Substitutions in a minibinder against a Palleronia DUF6314 protein

The target is a DUF6314 domain-containing protein from Palleronia: MTPQLEDFEGAWRLTRIVADRRDTPDANFTGSARFTPDGPVLRYVETGRLEMGETVLEAEQSHLWRMDGNRFRVCFADGRPFHSFDASVLQPEARHDCAPDLYLVRYDFTAWPAWTAEWTVTGPRKDYVATSRYSRPDR

The starting minibinder is: MREFEVQAVDRRTGEVVDVLPLRTDSTEPVIVYMKAPGAYLQLVDVRTGEILAVSEADRIEIQ

Computed backbone of the complex, before any changes:
């Protein structure tokens, strides 16, 4: 069955790999994400560490998730729209055009509660894929 | 410990529309990715407010 908005609540283990077609080094992120209810929306916060060679940076980022009809709607932390996707499909896709750039995301919920989000970003100065993998914390 | 923000700045309005706070003890260069549709990135030193770098390409190097 497809996950409902409330099924995202709570803590997630998170890893992310950024593969840049224009450069050879990959960037790796390891951390956690949390969805916290705030009225009709879930506040999404991820925190963790970026690792590249011996360099480690601590990073944090946020978004808002809500239900809008039969779609999930994801917004930036200030509420501006980012993207939306079909809540009734296990492998939804979404597209966010910002000419000349294209942001395409593919979600995969087929192994719920494990799930992934894969962003493909292309443009005159951009050519990378960022793959995020989510799972529930051990136990 | 060095503290930075990568800020996404909307190209049309000039407003900061997203922020990625970063902290590190390293002095080695590193490339950081941040999705910034319709925006450019600027790297800001939190302590001084100085803009250290800008990028048109969803990634920015910290020196």
């Amino acid at each position: 069955m497809t996950p409902q908005l409330e099924d995202f609540e709570g803590a997630w283990r998170l890893t992310r790999i950024v593969a840049d077609r224009r450069d050879t080094p990959d960037a790796n992120f390891t951390g956690s994400a949390r969805f916290t209810p705030d009225g009709p929306v879930l506040r999404y916060v991820e925190t963790g560490r970026l690792e590249m060679g011996e360099t480690v940076l601590e990073a944090e980022q946020s978004h808002l998730w809500r239900m809008d009809g039969n779609r999930f709607r994801v917004c930036f932390a200030d509420g501006r729209p980012f993207h939306s996707f079909d809540a009734s499909v296990l492998q939804p896709e979404a597209r966010h055009d910002c000419a000349p750039d294209l942001y395409l995301v593919r979600y995969d919920f087929t192994a719920w509660p494990a799930w992934t989000a894969e962003w493909t970003v292309t443009g005159p100065r951009k050519d990378y894929v960022a793959t995020s993998r989510y799972s529930r914390p051990d136990r | 410990m060095r503290e930075f923000e990568v800020q996404a700045v909307d190209r049309r309005t000039g407003e900061v529309v997203d922020v990625l706070p970063l902290r590190t003890d390293s002095t080695e260069p590193v490339i950081v990715y941040m999705k910034a549709p319709g925006a450019y990135l600027q790297l800001v030193d939190v302590r001084t407010g100085e803009i250290l770098a800008v990028s048109e390409a969803d990634r920015i190097e910290i020196q």

All structures and changes in binding described here are computed predictions, and none has been measured.

1. The predicted effect of S26F, Y33Q and G38P on binding, judged against the starting design as baseline, is a large reduction. Binder Y33 originally lies against target V18, D20, A27 and Y128 and hydrogen bonds to D20, while binder S26 and G38 only graze the target. Losing the ring is a plausible cause, but the candidate cannot be placed reliably and the substitutions are not separated.

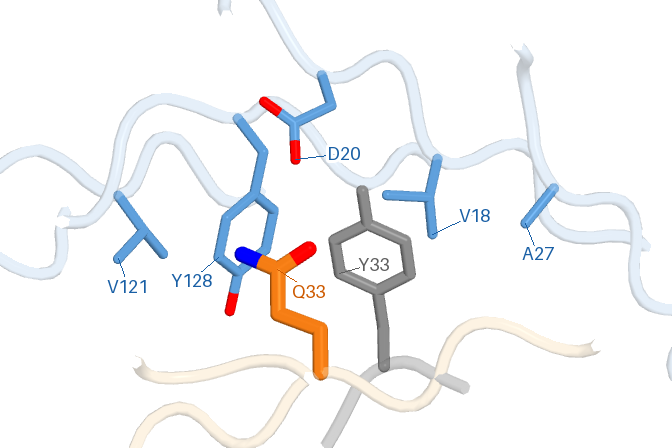
Y33Q is laid onto the earlier pose near target V18, D20, A27 and Y128, with the old side chain gray, the new one orange and target residues blue. The close-ups each come from a single predicted structure, whose polar contacts are dashed; the text goes by what most predictions agree on, which may be fewer bonds.

2. The binder with E28R is predicted to outbind the baseline by a wide margin. The glutamate in this loop just brushes target E54 and T55, whereas arginine rests against target M52 and V56 and hydrogen bonds to the M52 backbone. Replacing a negative charge with a positive one near target E54 probably helps too. E28R is carried forward.

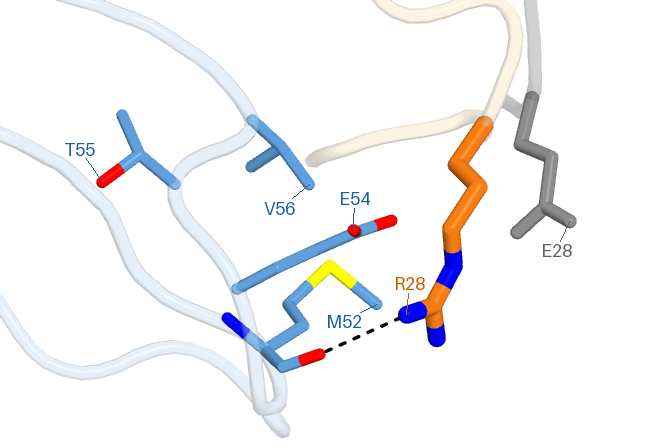
E28R is shown with target M52, E54, T55 and V56.

3. The modelled interface after E56D is plausibly less stable than the baseline's. The shorter loop side chain turns a packing contact with target R125 into a salt bridge, but elsewhere binder R28 loses its hold on target M52. That loss may outweigh the new ion pair, though the contacts leave the cause uncertain. The baseline stays.

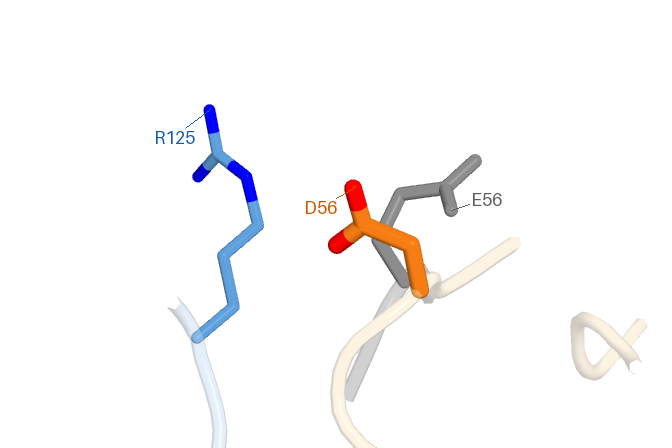
E56D is shown beside target R125.

4. The computed effect of T24Q, V32D and D58F is a large drop in binding, with no dependable placement on the target. In the baseline, binder strand residue T24 hydrogen bonds to the backbone of target V56, binder V32 touches target L57, and binder D58 engages target Y103, K126 and Y128. Putting a charge into a hydrophobic contact and removing one from a polar site could both be costly. None is kept.

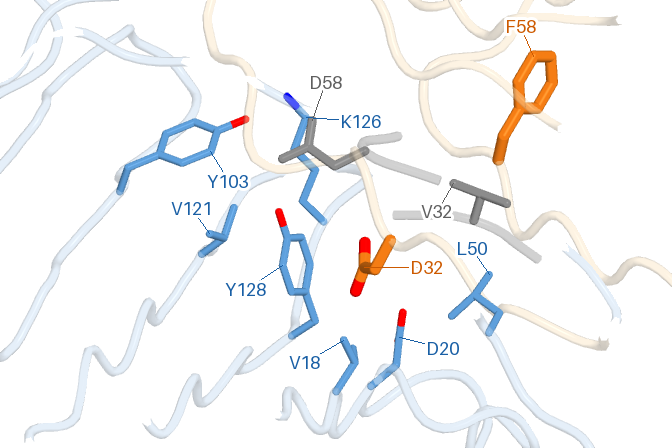
D58F and V32D are laid onto the earlier pose, with target L50, Y103, K126 and Y128 among the residues drawn.

5. The binder with D58N is predicted to fall far short of the baseline, and its position on the target becomes uncertain. The loop aspartate hydrogen bonds to target Y103 and Y128 and forms a salt bridge with target K126. Asparagine is almost the same size but neutral, which suggests that this site needs the carboxylate itself. D58 stays.

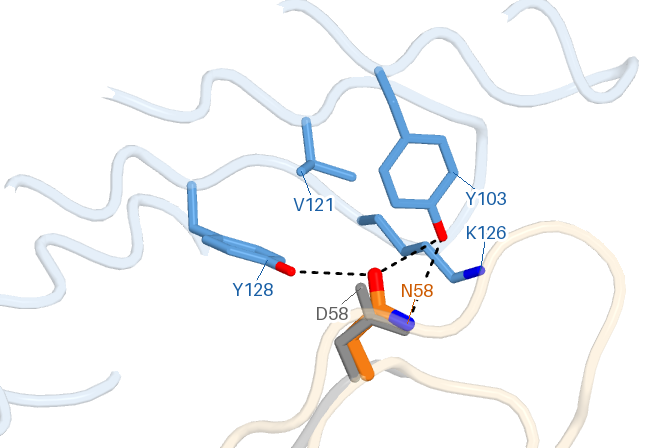
D58N is shown with target Y103, V121, K126 and Y128.

6. The interface after S26Y is modelled as much less stable. The small loop serine sits against target V56, while tyrosine lies on target E54 and T55. Hydrogen bonds from binder D18 to target Q61, binder P21 to target E60 and binder R28 to target M52 disappear, so the bulky ring may shift how the binder sits. The candidate is dropped.

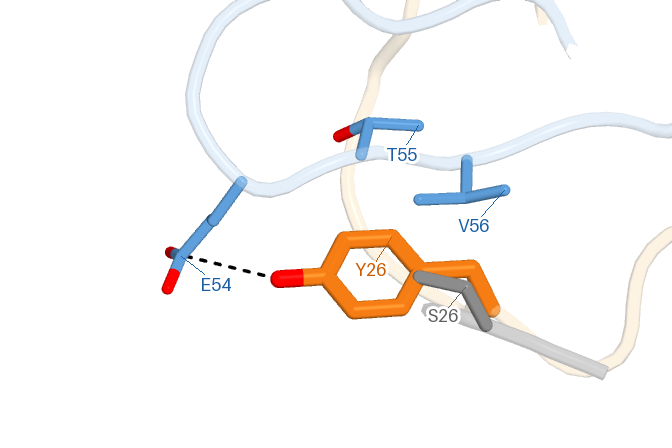
S26Y is shown with target E54, T55 and V56.

7. The expected effect of D18P is a large reduction in binding. This strand aspartate hydrogen bonds to target Q61 and leans on target F76, while proline makes no lasting contact. Further along, binder P21 and R23 lose their backbone pairing with target E60 and E58. Proline has a constrained backbone and no amide hydrogen, so it probably distorts the strand. The baseline is unchanged.

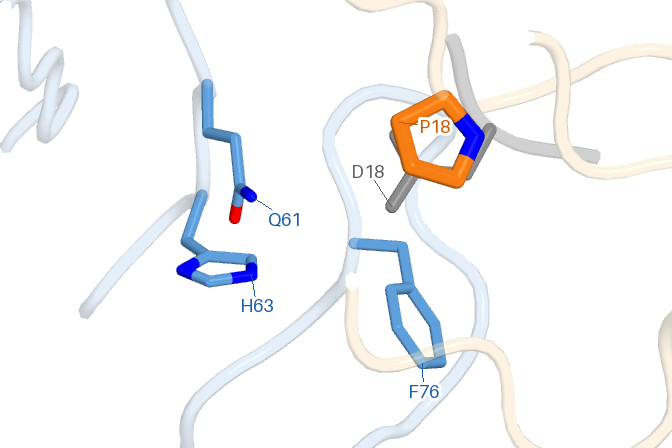
D18P is shown with target Q61, H63 and F76.

8. The binder with Y33L is predicted to underperform the baseline badly. From its strand, the tyrosine covers target V18, D20, P25 and Y128 and hydrogen bonds to D20, whereas leucine only skims target V18 and Q61. Hydrophobicity alone seems insufficient, and the patch probably suits a broad, flat ring. Y33 stays.

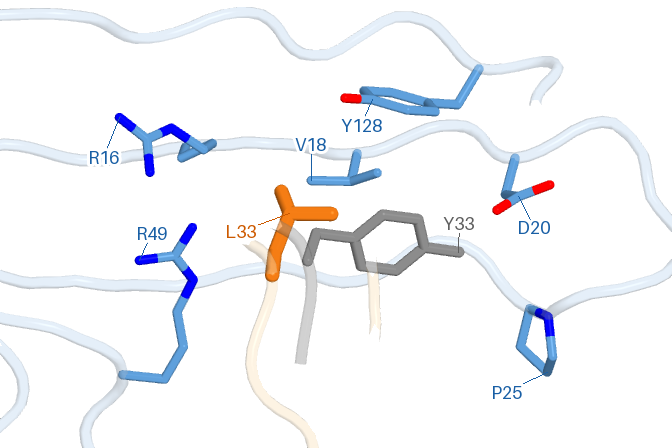
Y33L is shown with target residues including V18, D20, P25 and Y128.

9. The computed interface after V17E, Y33W and G38I is far less stable. Binder position 17 trades its packing and backbone hydrogen bond with target R80 for contact with target F76, and binder I38 finds no steady partner. Tryptophan keeps the hydrogen bond to target D20 and reaches target M52, which binder R28 lets go. Crowding by the larger ring is possible, but no single substitution can be blamed, and all are discarded.

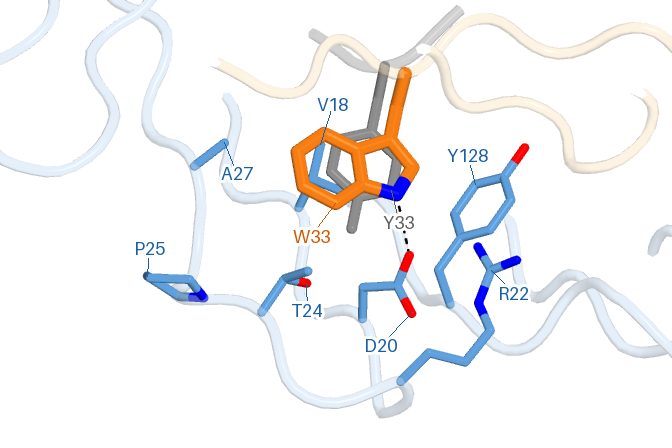
Y33W is shown with target residues including V18, D20, T24, A27 and Y128.

10. The predicted effect of K35V on binding is an improvement. The loop lysine lies among target F82, Y103 and W119, and valine keeps the latter two. These aromatic residues offer no opposite charge, so a compact hydrophobic side chain is probably cheaper to bury. Binder D18 also gains a hydrogen bond to target H63, while binder R28 loses its bond to target M52, which is apparently dispensable here. K35V joins the baseline.

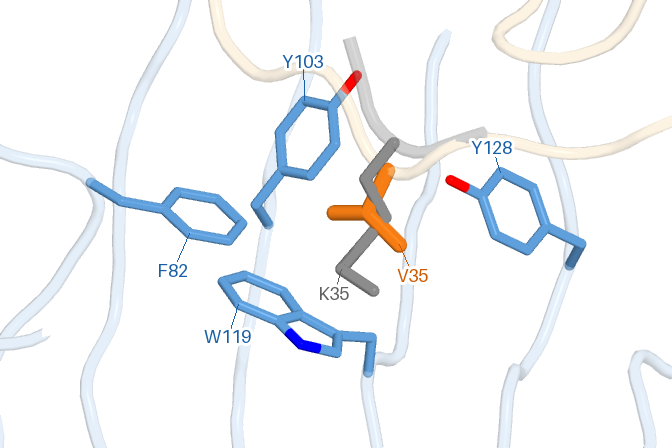
K35V is shown with target F82, Y103, W119 and Y128.

11. The binder with P21A, V30A and E56D is expected to outbind the baseline. Binder A21 keeps the backbone pairing with target E60, A30 retains target T55 but gives up target M52 and L57, and binder D56 adds a salt bridge to target R125. The backbone of binder P29 also gains a hydrogen bond to target T55. Removing proline may relax the strand, but that substitution is not isolated, and E56D alone is unfavorable in candidate 3, so its role is unclear. All three are carried forward.

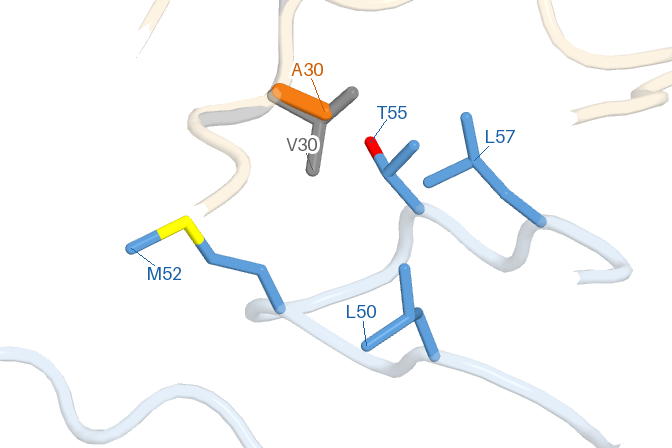
V30A is shown with target L50, M52, T55 and L57.

12. The modelled interface after A57T is plausibly as stable as before. The loop alanine lightly touches target R125 and K126, and threonine sits more fully against R125. Extra contact with a flexible side chain seems to be worth little, and the baseline keeps A57.

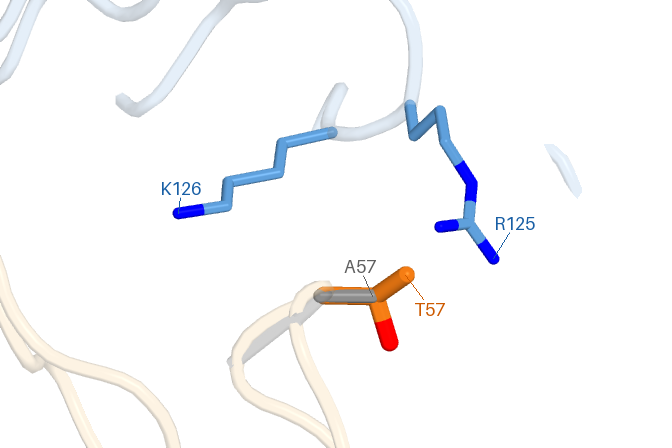
A57T is shown with target R125 and K126.

13. The computed effect of A30V on binding is neutral. Restoring valine on this strand recovers the contacts with target M52 and L57 but loses the hydrogen bond from binder P29 to target T55, and these may cancel. The reversal also suggests that V30A does not account for the gain in candidate 11. A30 stays.

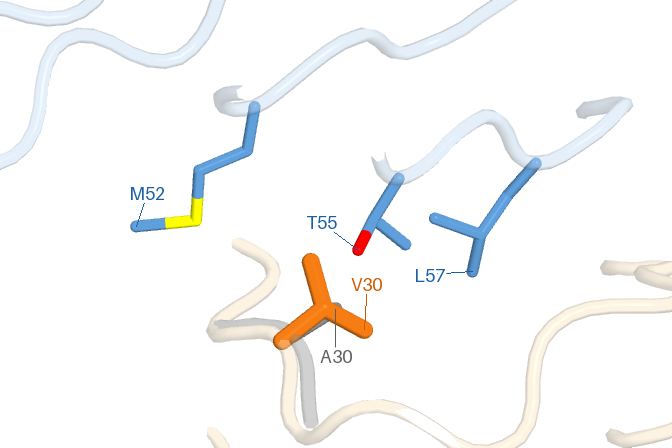
A30V is shown with target M52, T55 and L57.

14. The binder with A21I is predicted to match the baseline. Both residues pair with target E60 through the backbone, and the larger side chain adds no contact, which probably explains the tie. The substitution is not kept.

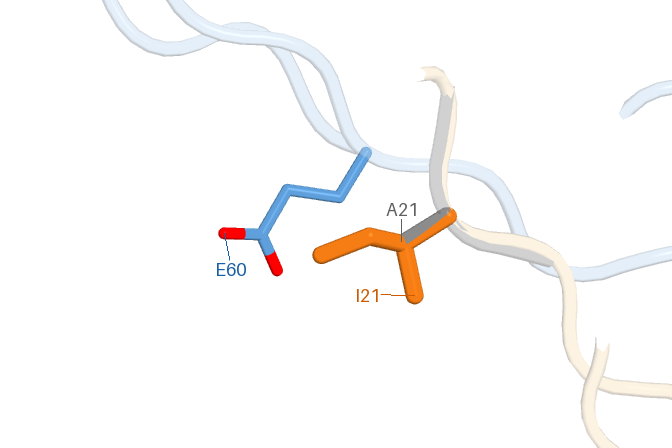
A21I is shown beside target E60.

15. The interface after Y33F is modelled as about equally stable. Phenylalanine still covers target V18, D20 and Y128, without the hydrogen bond to D20 or the contact with target A27. Taken with Y33L, this suggests that the ring matters much more than the hydroxyl. The baseline retains tyrosine.

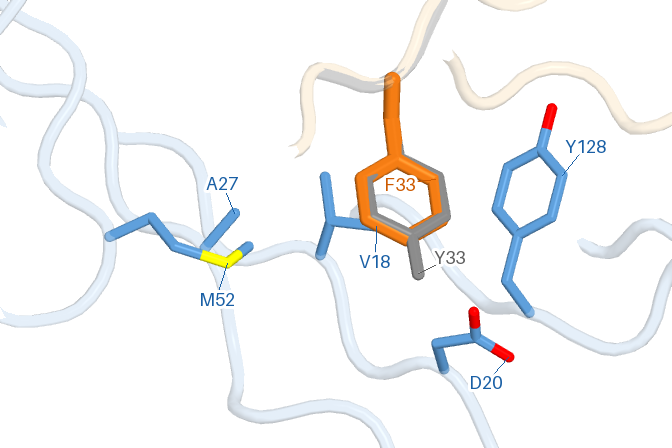
Y33F is shown with target V18, D20, A27, M52 and Y128.

16. The expected effect of A21R on binding is neutral. The backbone hydrogen bond to target E60 persists, but arginine forms no salt bridge with that glutamate. This position again appears to contribute through its main chain, and A21 stays.

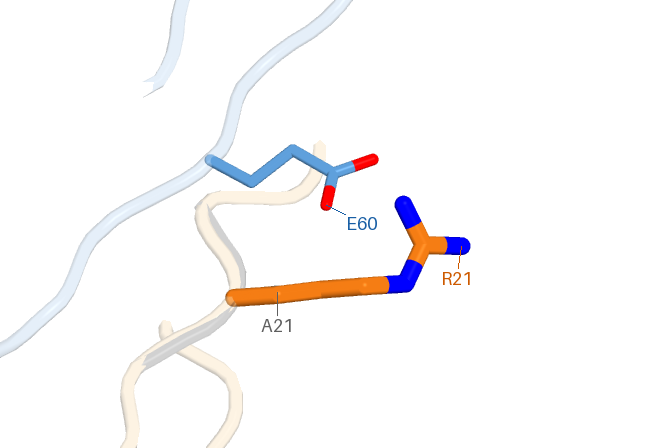
A21R is shown beside target E60.

The best design is candidate 11, which carries P21A, E28R, V30A, K35V and E56D. Its interface is modelled with confidence, and it is predicted to bind far better than the start.

Its sequence is: MREFEVQAVDRRTGEVVDVLALRTDSTRPAIVYMVAPGAYLQLVDVRTGEILAVSDADRIEIQ

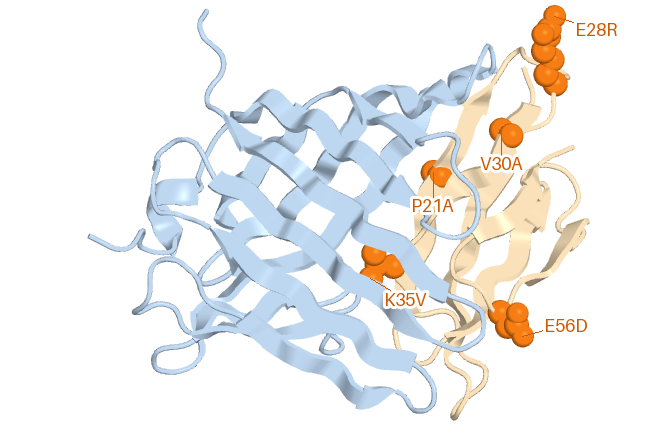
The final complex has the target in pale blue and the binder in pale orange, with side chains that differ from the start as orange spheres.

The predictions favor a binder strand whose positions 21 and 23 pair with the backbone of target E60 and E58, supported by binder D18 bonding to target Q61 and H63. Around that strand, they favor tyrosine or phenylalanine at binder position 33 over target V18, D20 and Y128, and aspartate at binder position 58 facing target Y103, K126 and Y128. They also prefer valine to lysine at binder position 35, against target Y103 and W119, and arginine to glutamate at binder position 28, which ends up in a salt bridge with target E54.

The binder has some latitude at position 21 (alanine, isoleucine or arginine), 30 (alanine or valine) and 57 (alanine or threonine). The predictions argue against proline at 18, a bulky ring at 26, leucine in place of the ring at 33, and loss of the negative charge at 58.